# Tuning an antibody against Rhizobium YmgB/AriR

The target was the biofilm development protein YmgB/AriR from Rhizobium: MARDDFAANDAPLQNEDIVICKRVFDHICAAEHVRGDDACDELATLIIRLYQRGVTNEHSLEQLLARIAKKQR

The starting antibody Fv, with each chain numbered sequentially: VH: EVQLVQSGAEVKKPGESLKISCKGSGYISQFSAIGWVRQMPGKGLEWMGMIYPHLGQTYYSEKFKVQVTISADKSISTAYLQWSSLKASDTAMYYCARSSPGKSNALDYWGQGTLVTVSS VL: DIVMTQTPLSLSVTPGQPASISCRSSQSVVSSDGRTSLHWYLQKPGQSPQLLIYEGSNRFSGVPDRFSGSGSGTDFTLKISRVEAEDVGVYYCMQGLDITLTFGQGTKVEIK

Computed backbone of the complex, before any changes:
Amino acid sequence: MARDDFAANDAPLQNEDIVICKRVFDHICAAEHVRGDDACDELATLIIRLYQRGVTNEHSLEQLLARIAKKQR
Amino acid sequence: EVQLVQSGAEVKKPGESLKISCKGSGYISQFSAIGWVRQMPGKGLEWMGMIYPHLGQTYYSEKFKVQVTISADKSISTAYLQWSSLKASDTAMYYCARSSPGKSNALDYWGQGTLVTVSS
Amino acid sequence: DIVMTQTPLSLSVTPGQPASISCRSSQSVVSSDGRTSLHWYLQKPGQSPQLLIYEGSNRFSGVPDRFSGSGSGTDFTLKISRVEAEDVGVYYCMQGLDITLTFGQGTKVEIK
Repeated sequence: MARDDFAANDAPLQNEDIVICKRVFDHICAAEHVRGDDACDELATLIIRLYQRGVTNEHSLEQLLARIAKKQR
Repeated sequence: EVQLVQSGAEVKKPGESLKISCKGSGYISQFSAIGWVRQMPGKGLEWMGMIYPHLGQTYYSEKFKVQVTISADKSISTAYLQWSSLKASDTAMYYCARSSPGKSNALDYWGQGTLVTVSS
Repeated sequence: DIVMTQTPLSLSVTPGQPASISCRSSQSVVSSDGRTSLHWYLQKPGQSPQLLIYEGSNRFSGVPDRFSGSGSGTDFTLKISRVEAEDVGVYYCMQGLDITLTFGQGTKVEIK
């Protein structure tokens, strides 16, 4: 069940979790032309947090991140 | 600018332990990795494993999984490759290399290499 | 592990002539998002390897346009349109699909 930052799954990421998160990370970096260490670190942190809150489907993560990036413009 | 600087050449005897280092300049994100690559004399490149220092996760080639330990100290931007008991067959050049974001694990920056010689 | 097979293992080329190196993987190296996790490296004599082509066809920064990569799925090619003296060395393909990476055996390129 996805919740705010105190309720969801805070367990360490397993191999399969990292594969999904890394793939989303690389996809967004390429598609959105993310550059610079700070921007990459912020994106990585966001992806991991969304994943830990229950957004575990690769496509769902990508769609949610695109909406967040759009709103923050 | 990313630079990876490795520790110096080593001459060891079988059974001795060894820990070699790879110090990077520049920031490493949660999905940047430092990998280790072996090249035996006259042979090709073999990926040994890699570490994601900020995630604390280490992944090994099956061939090397029980032979070496890969670790990092992110406070000094340094990755390590370590043997508890060297064999003569560990004689090789060892490279560290960085996987940068957005390139599907391409190894875009490489250290200068550390030659390890193990002889009885 | 995904096995990467290069052909030929050795190539002797007259300066100015083209060269072509093949890399074949034992399974697809295309990720679920459609990106190709196949990369090419050159190791010049006495030097560390250097990235030439990433994700099948993208030239890395500073790589001359005489180098090109192509292919899809399991079958990839690196081409050098006009081999120059500084192109000598060993060329490697590498797959980077998931959490384990593998290199091909290498192709040694020499000048006649």

All structures and binding outcomes described here were computed predictions rather than measurements.

## Candidate 1

Heavy-chain Gln30 to Ile was paired with light-chain Gly56 to Val. The glutamine, in CDR-H1, rested against target Ala44 and hydrogen-bonded to Thr45, while the CDR-L2 glycine made no lasting contact.

Our calculations indicated that the pair was roughly neutral toward complex formation, so the starting design remained the parent. The isoleucine kept the packing and exchanged the Thr45 bond for one from its backbone to target Asp41, perhaps an even trade. The valine found no steady partner.

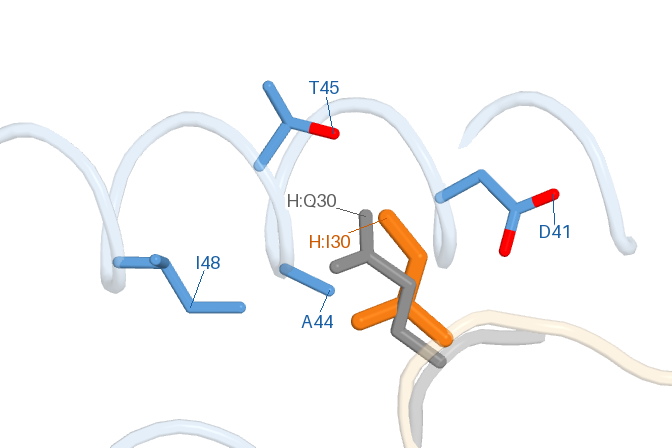
Heavy-chain Gln30 (gray) to Ile (orange), with target Asp41, Ala44, Thr45 and Ile48 in blue. Each close-up shows one of several predicted models, with close polar atoms joined by dashes; only those that persist from model to model count as bonds in the text.

## Candidate 2

Light-chain Asp98 to Phe replaced a CDR-L3 residue that formed a salt bridge with target Arg23.

If this substitution went ahead, the parent was predicted to remain the better binder, so it was dropped. The candidate could not be placed reliably on the target. Exchanging a charge partner for a bulky ring was a plausible cause.

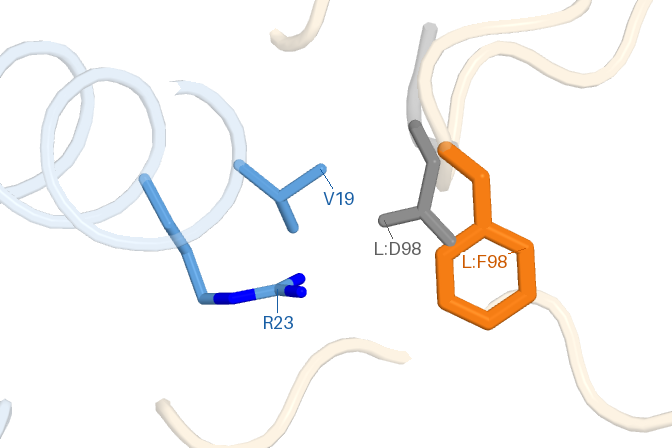
Light-chain Asp98 to Phe beside target Val19 and Arg23.

## Candidate 3

Heavy-chain Gly102 to Arg came with light-chain Ser31 to Trp. The glycine's backbone, in CDR-H3, hydrogen-bonded to target Asp26, and the CDR-L1 serine grazed target Arg23.

When both were applied, contact with the target was expected to weaken, and the parent stayed. No dependable binding geometry emerged. Either large side chain may have crowded a spot suited to a small one.

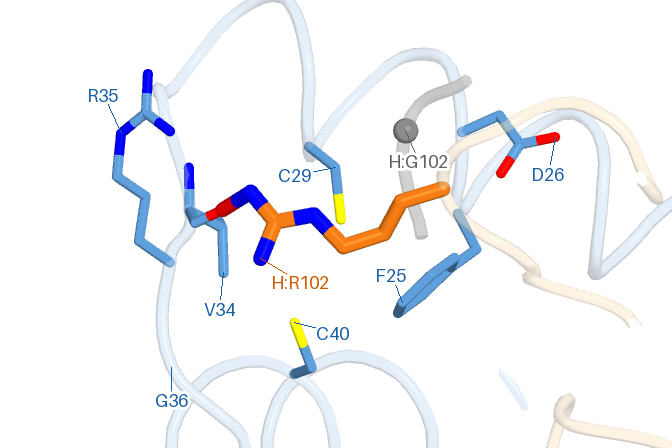
Heavy-chain Gly102 to Arg near target Phe25, Asp26 and Cys29.

## Candidate 4

Heavy-chain Pro101 to Ala was combined with light-chain Leu97 to Phe. The proline lay against target Phe25 and Cys40, whereas the leucine had no consistent contact.

The pair left predicted binding about unchanged and was not kept. The alanine touched only Phe25, while the new phenylalanine met target Arg23 through packing and a backbone hydrogen bond. Light-chain Arg35 reached target His27, but light-chain Asp98 lost its salt bridge and heavy-chain Gln57 left target Ile18. Gains and losses apparently cancelled.

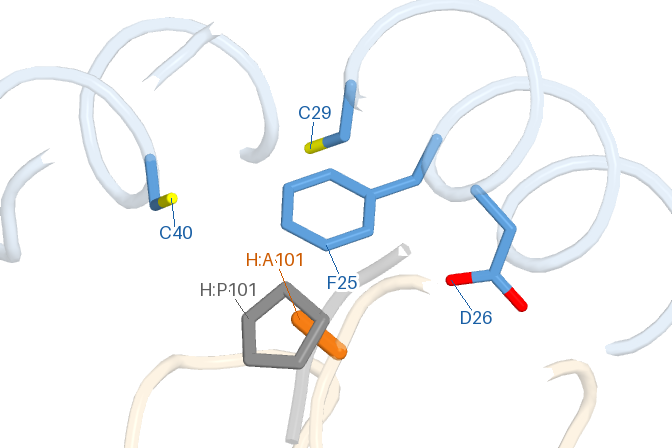
Heavy-chain Pro101 to Ala beside target Phe25 and Cys40.

## Candidate 5

Heavy-chain Gly102 to Lys and light-chain Ser31 to Gln revisited the residues that bonded to target Asp26 and brushed Arg23, respectively.

Our calculations indicated that these substitutions disfavored complex formation, and they were discarded. The model settled on no clear arrangement. A positive charge near Asp26 might seem attractive, but the loop may have needed glycine's compactness or backbone freedom. The serine substitution could equally have been responsible.

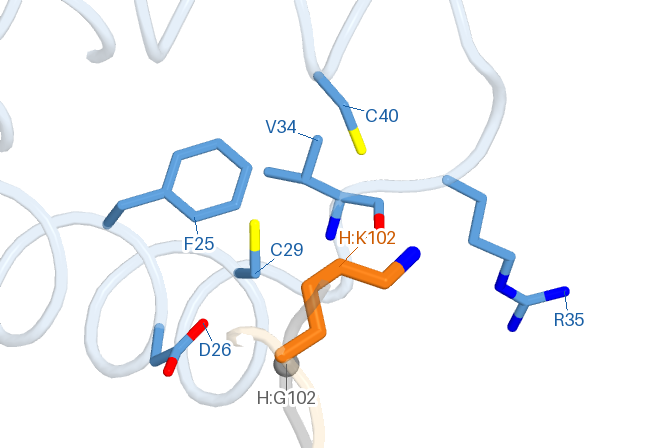
Heavy-chain Gly102 to Lys, overlaid on the parent's pose near target Phe25, Asp26 and Cys29.

## Candidate 6

Heavy-chain Tyr27 to Lys accompanied heavy-chain Asn105 to Asp. The CDR-H1 tyrosine leaned on target Asp37 and Asp41, hydrogen-bonding to the latter, and the CDR-H3 asparagine bonded to target Lys22.

If both went ahead, the parent was expected to bind better, so it was retained. The candidate's placement was uncertain. Both new charges looked complementary to the target, which suggested that charge alone could not replace the original fit.

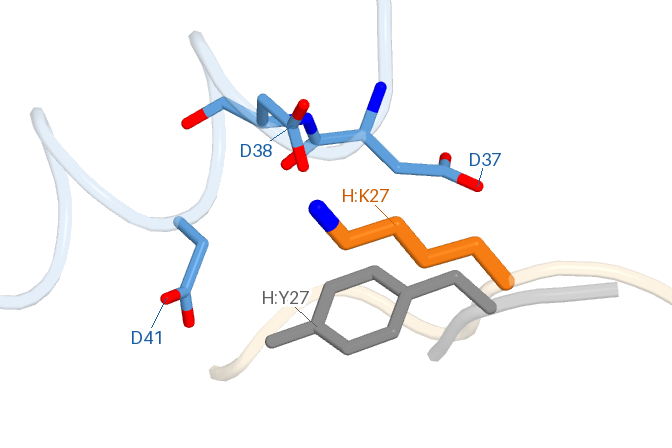
Heavy-chain Tyr27 to Lys, overlaid on the parent's pose near target Asp37, Asp38 and Asp41.

## Candidate 7

Heavy-chain Pro101 to Gly and Ser104 to Gln both altered CDR-H3. The proline contacted target Phe25 and Cys40, and the serine only skimmed target Asp26.

With these applied, modelled binding weakened, and neither was carried forward. No trustworthy complex was available to inspect. Since alanine had been tolerated in place of the proline, glycine may have loosened the loop too much, although the glutamine was not tested separately.

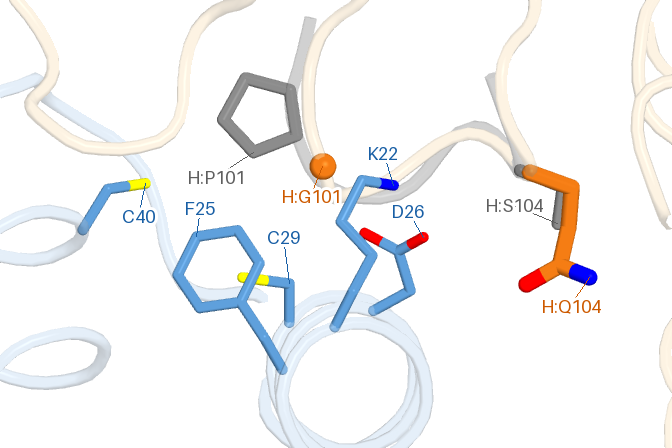
Heavy-chain Pro101 to Gly and Ser104 to Gln, overlaid on the parent's pose near target Phe25, Asp26 and Cys40.

## Candidate 8

Heavy-chain Phe31 to Tyr was joined by heavy-chain Tyr59 to Asp. The CDR-H1 phenylalanine nestled among the target's helical residues Cys21, Lys22, Phe25, Ala44 and Ile48. The CDR-H2 tyrosine covered target Asn15 and Ile18.

The pair weakened predicted binding and was rejected. With the docking unresolved, the likely costs were a hydroxyl in a largely nonpolar pocket, a charge beside Ile18, or both.

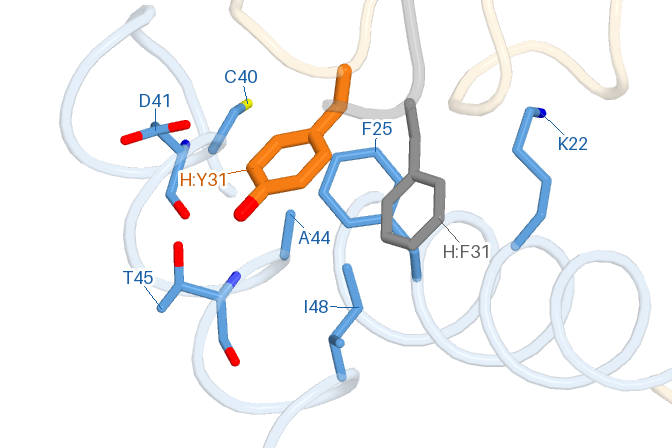
Heavy-chain Phe31 to Tyr, overlaid on the parent's pose among target Phe25, Ala44 and Ile48.

## Candidate 9

Heavy-chain Tyr27 to Asp and Phe31 to Pro replaced the rings facing target Asp37 and Asp41 and the pocket around target Phe25, respectively.

Our calculations indicated that this combination disfavored complex formation, leaving the parent in place. It yielded no convincing structure. The aspartate may have repelled the target's acids, while proline could have underfilled the pocket or bent the loop.

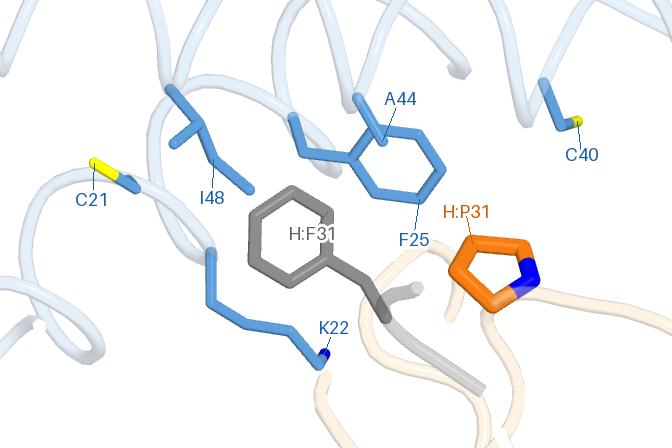
Heavy-chain Phe31 to Pro, overlaid on the parent's pose among target Cys21, Phe25, Ala44 and Ile48.

## Candidate 10

Heavy-chain Tyr59 to Phe was paired with light-chain Asp33 to Ser. The tyrosine sat against target Asn15 and Ile18, and the CDR-L1 aspartate touched and hydrogen-bonded to target His27.

If these went ahead, the parent was predicted to be far outperformed, and this candidate took its place. The phenylalanine added target Val19 to its contacts, while the serine still touched His27 without the bond. Heavy-chain Thr58 and Ser104 gained backbone hydrogen bonds to target Asn15 and Asp26, respectively. Light-chain Arg35 met target His27, and light-chain Asp98 lost its salt bridge.

A ring without a hydroxyl probably suited the greasy target patch at Ile18 and Val19, and the smaller serine may have let its loop settle. Their contributions could not be separated.

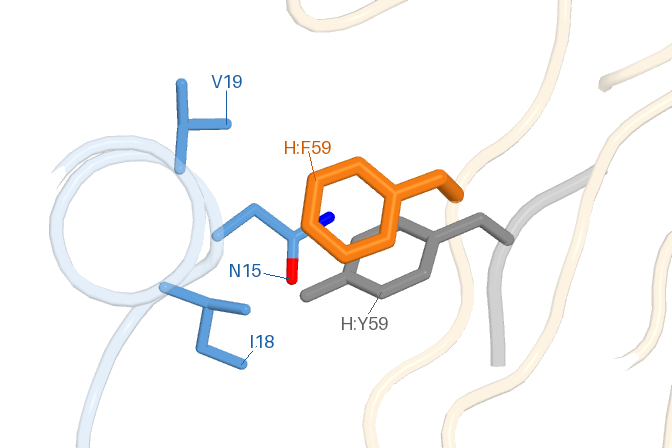
Heavy-chain Tyr59 to Phe beside target Asn15, Ile18 and Val19.

## Candidate 11

Light-chain Asp98 to Tyr and Ile99 to Val changed neighbors in CDR-L3. The aspartate now only grazed target Arg23, while the isoleucine pressed against target Asn15 and Val19.

When both were applied, contact was expected to weaken sharply, so the parent stood. The complex was poorly defined. As in candidate 2, an aromatic ring may have fitted badly here, and the shorter valine may also have sacrificed packing.

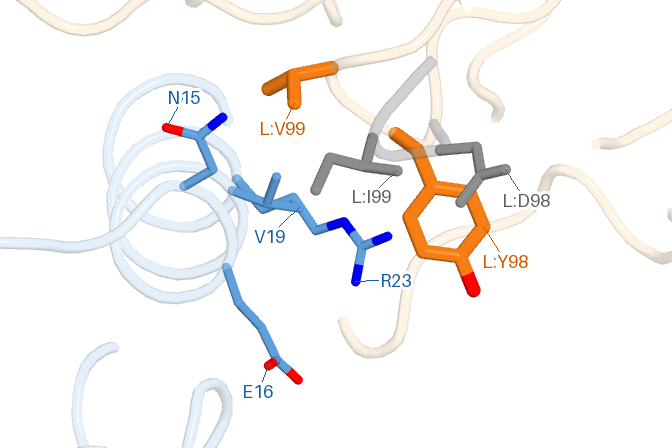
Light-chain Asp98 to Tyr and Ile99 to Val, overlaid on the parent's pose near target Asn15, Val19 and Arg23.

## Candidate 12

Light-chain Ser37 to Tyr altered a CDR-L1 residue with no stable target contact.

This substitution strengthened predicted binding and entered the parent. The tyrosine packed against target Asp26 and hydrogen-bonded to it, probably spanning a gap that serine could not. Light-chain Arg35 also reached that aspartate, although heavy-chain Ser104 lost its bond there and heavy-chain Tyr52 lost its packing with target Lys22.

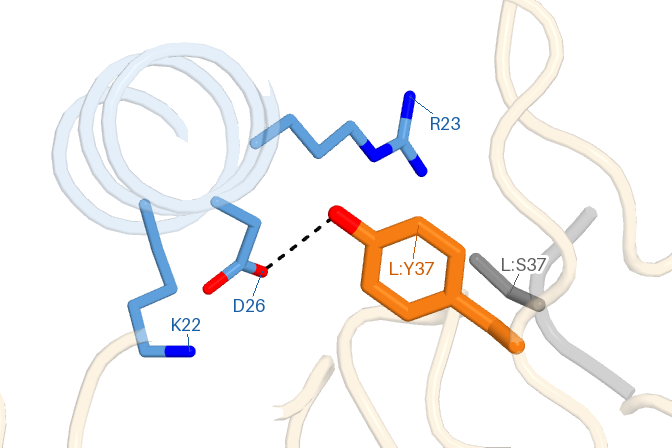
Light-chain Ser37 to Tyr beside target Lys22, Arg23 and Asp26.

## Candidate 13

Heavy-chain Phe31 to Ile changed only the residue surrounded by target Cys21, Lys22, Phe25, Ala44 and Ile48.

Our calculations indicated that it strongly disfavored complex formation, and the phenylalanine stayed. No reliable pose resulted. Hydrophobicity alone seemed insufficient: a branched side chain probably could not fill the space as a flat ring did.

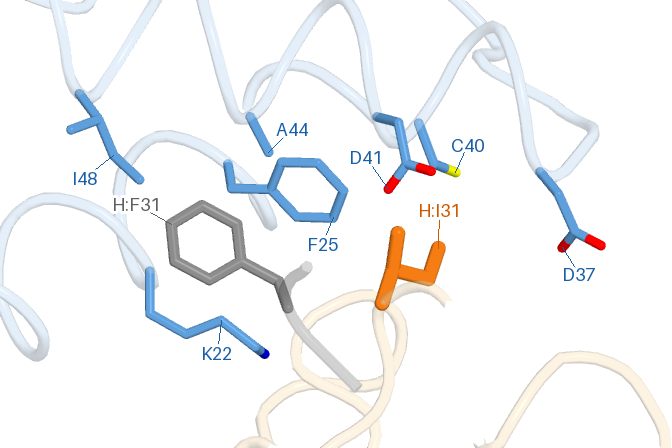
Heavy-chain Phe31 to Ile, overlaid on the parent's pose among target Phe25, Ala44 and Ile48.

## Candidate 14

Heavy-chain Gln30 to Ile was combined with heavy-chain Ser104 to Lys. In this parent, the glutamine hydrogen-bonded to target Asp41 and Thr45 and touched Ala44. The serine made glancing contact with target Lys22 and Asp26.

If the pair went ahead, the parent was expected to be outperformed, so both were adopted. The isoleucine kept a backbone bond to target Asp41 and packed against Asp41 and Ala44. The lysine lay along target Asp26 and bonded to its backbone. Light-chain Ser33 and Arg35 gained hydrogen bonds to target His27, and the arginine traded packing with target Asp26 for Ala30.

Candidate 1's neutral result hinted that the lysine mattered, perhaps through its reach and charge, but the different background left the credit unresolved.

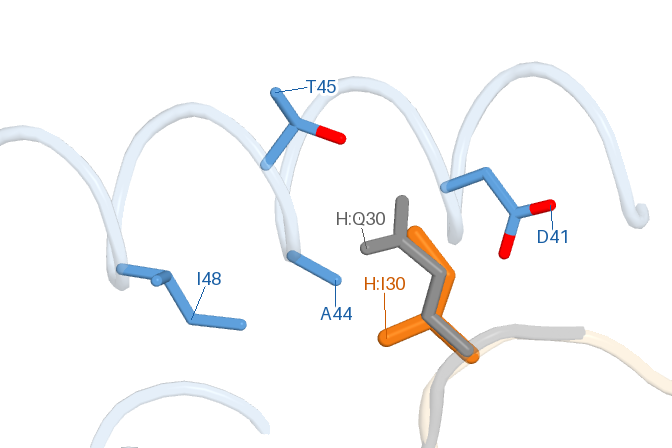
Heavy-chain Gln30 to Ile beside target Asp41, Ala44 and Thr45.

## Candidate 15

Light-chain Leu97 to Tyr replaced a CDR-L3 residue that now held target Arg23 through packing and a backbone hydrogen bond.

When it was applied, predicted binding persisted about unchanged, and the leucine was kept. The tyrosine preserved those contacts and added a side-chain bond to Arg23, but light-chain Ser32 lost its bond to target Glu58, possibly offsetting the gain.

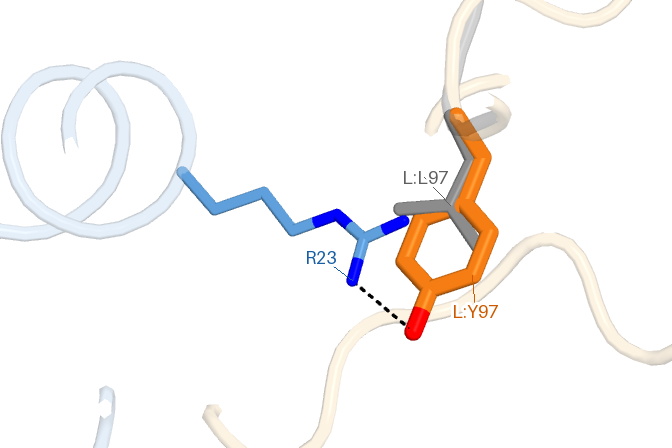
Light-chain Leu97 to Tyr beside target Arg23.

## What this target wanted from a binder

Candidate 14 was the best design overall, predicted to bind far better than the start. It carried heavy-chain Gln30 to Ile, Tyr59 to Phe and Ser104 to Lys, plus light-chain Asp33 to Ser and Ser37 to Tyr.

Its sequence: VH: EVQLVQSGAEVKKPGESLKISCKGSGYISIFSAIGWVRQMPGKGLEWMGMIYPHLGQTFYSEKFKVQVTISADKSISTAYLQWSSLKASDTAMYYCARSSPGKKNALDYWGQGTLVTVSS VL: DIVMTQTPLSLSVTPGQPASISCRSSQSVVSSSGRTYLHWYLQKPGQSPQLLIYEGSNRFSGVPDRFSGSGSGTDFTLKISRVEAEDVGVYYCMQGLDITLTFGQGTKVEIK

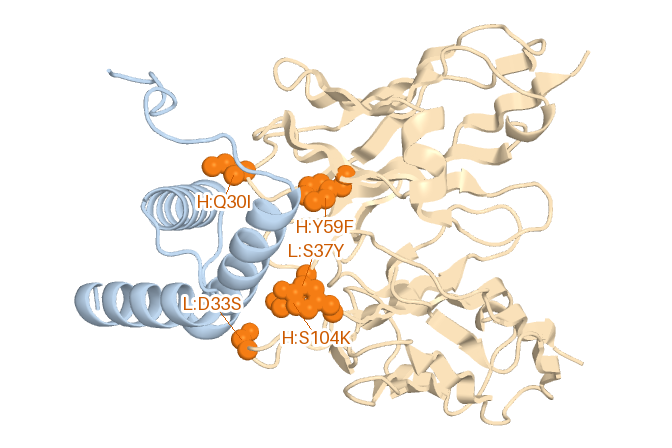
The final complex, with the target pale blue, the binder pale orange and the substituted side chains as orange spheres.

The predictions favored nonpolar rings on the target's hydrophobic patches: heavy-chain Phe31 among target Phe25, Ala44 and Ile48, and heavy-chain Phe59 over target Ile18 and Val19, supported by light-chain Ile99. Heavy-chain Tyr27 and Ile30 covered target Asp41, while heavy-chain Pro101 met target Phe25 and Cys40.

On the polar surface, they favored hydrogen-bond donors with suitable reach. Light-chain Tyr37, the only gain tested alone, joined heavy-chain Lys104 at target Asp26. Light-chain Ser33 and Arg35 held target His27, heavy-chain Asn105 bonded to target Lys22, and heavy-chain Gln57 and Thr58 bonded to target Asn15.

The predictions argued most clearly against replacing heavy-chain Phe31 or putting an aromatic ring at light-chain position 98. Paired substitutions gave more tentative warnings against charges at heavy-chain 27, 59 and 105, glycine at heavy-chain 101, and larger residues at heavy-chain 102 or light-chain 31.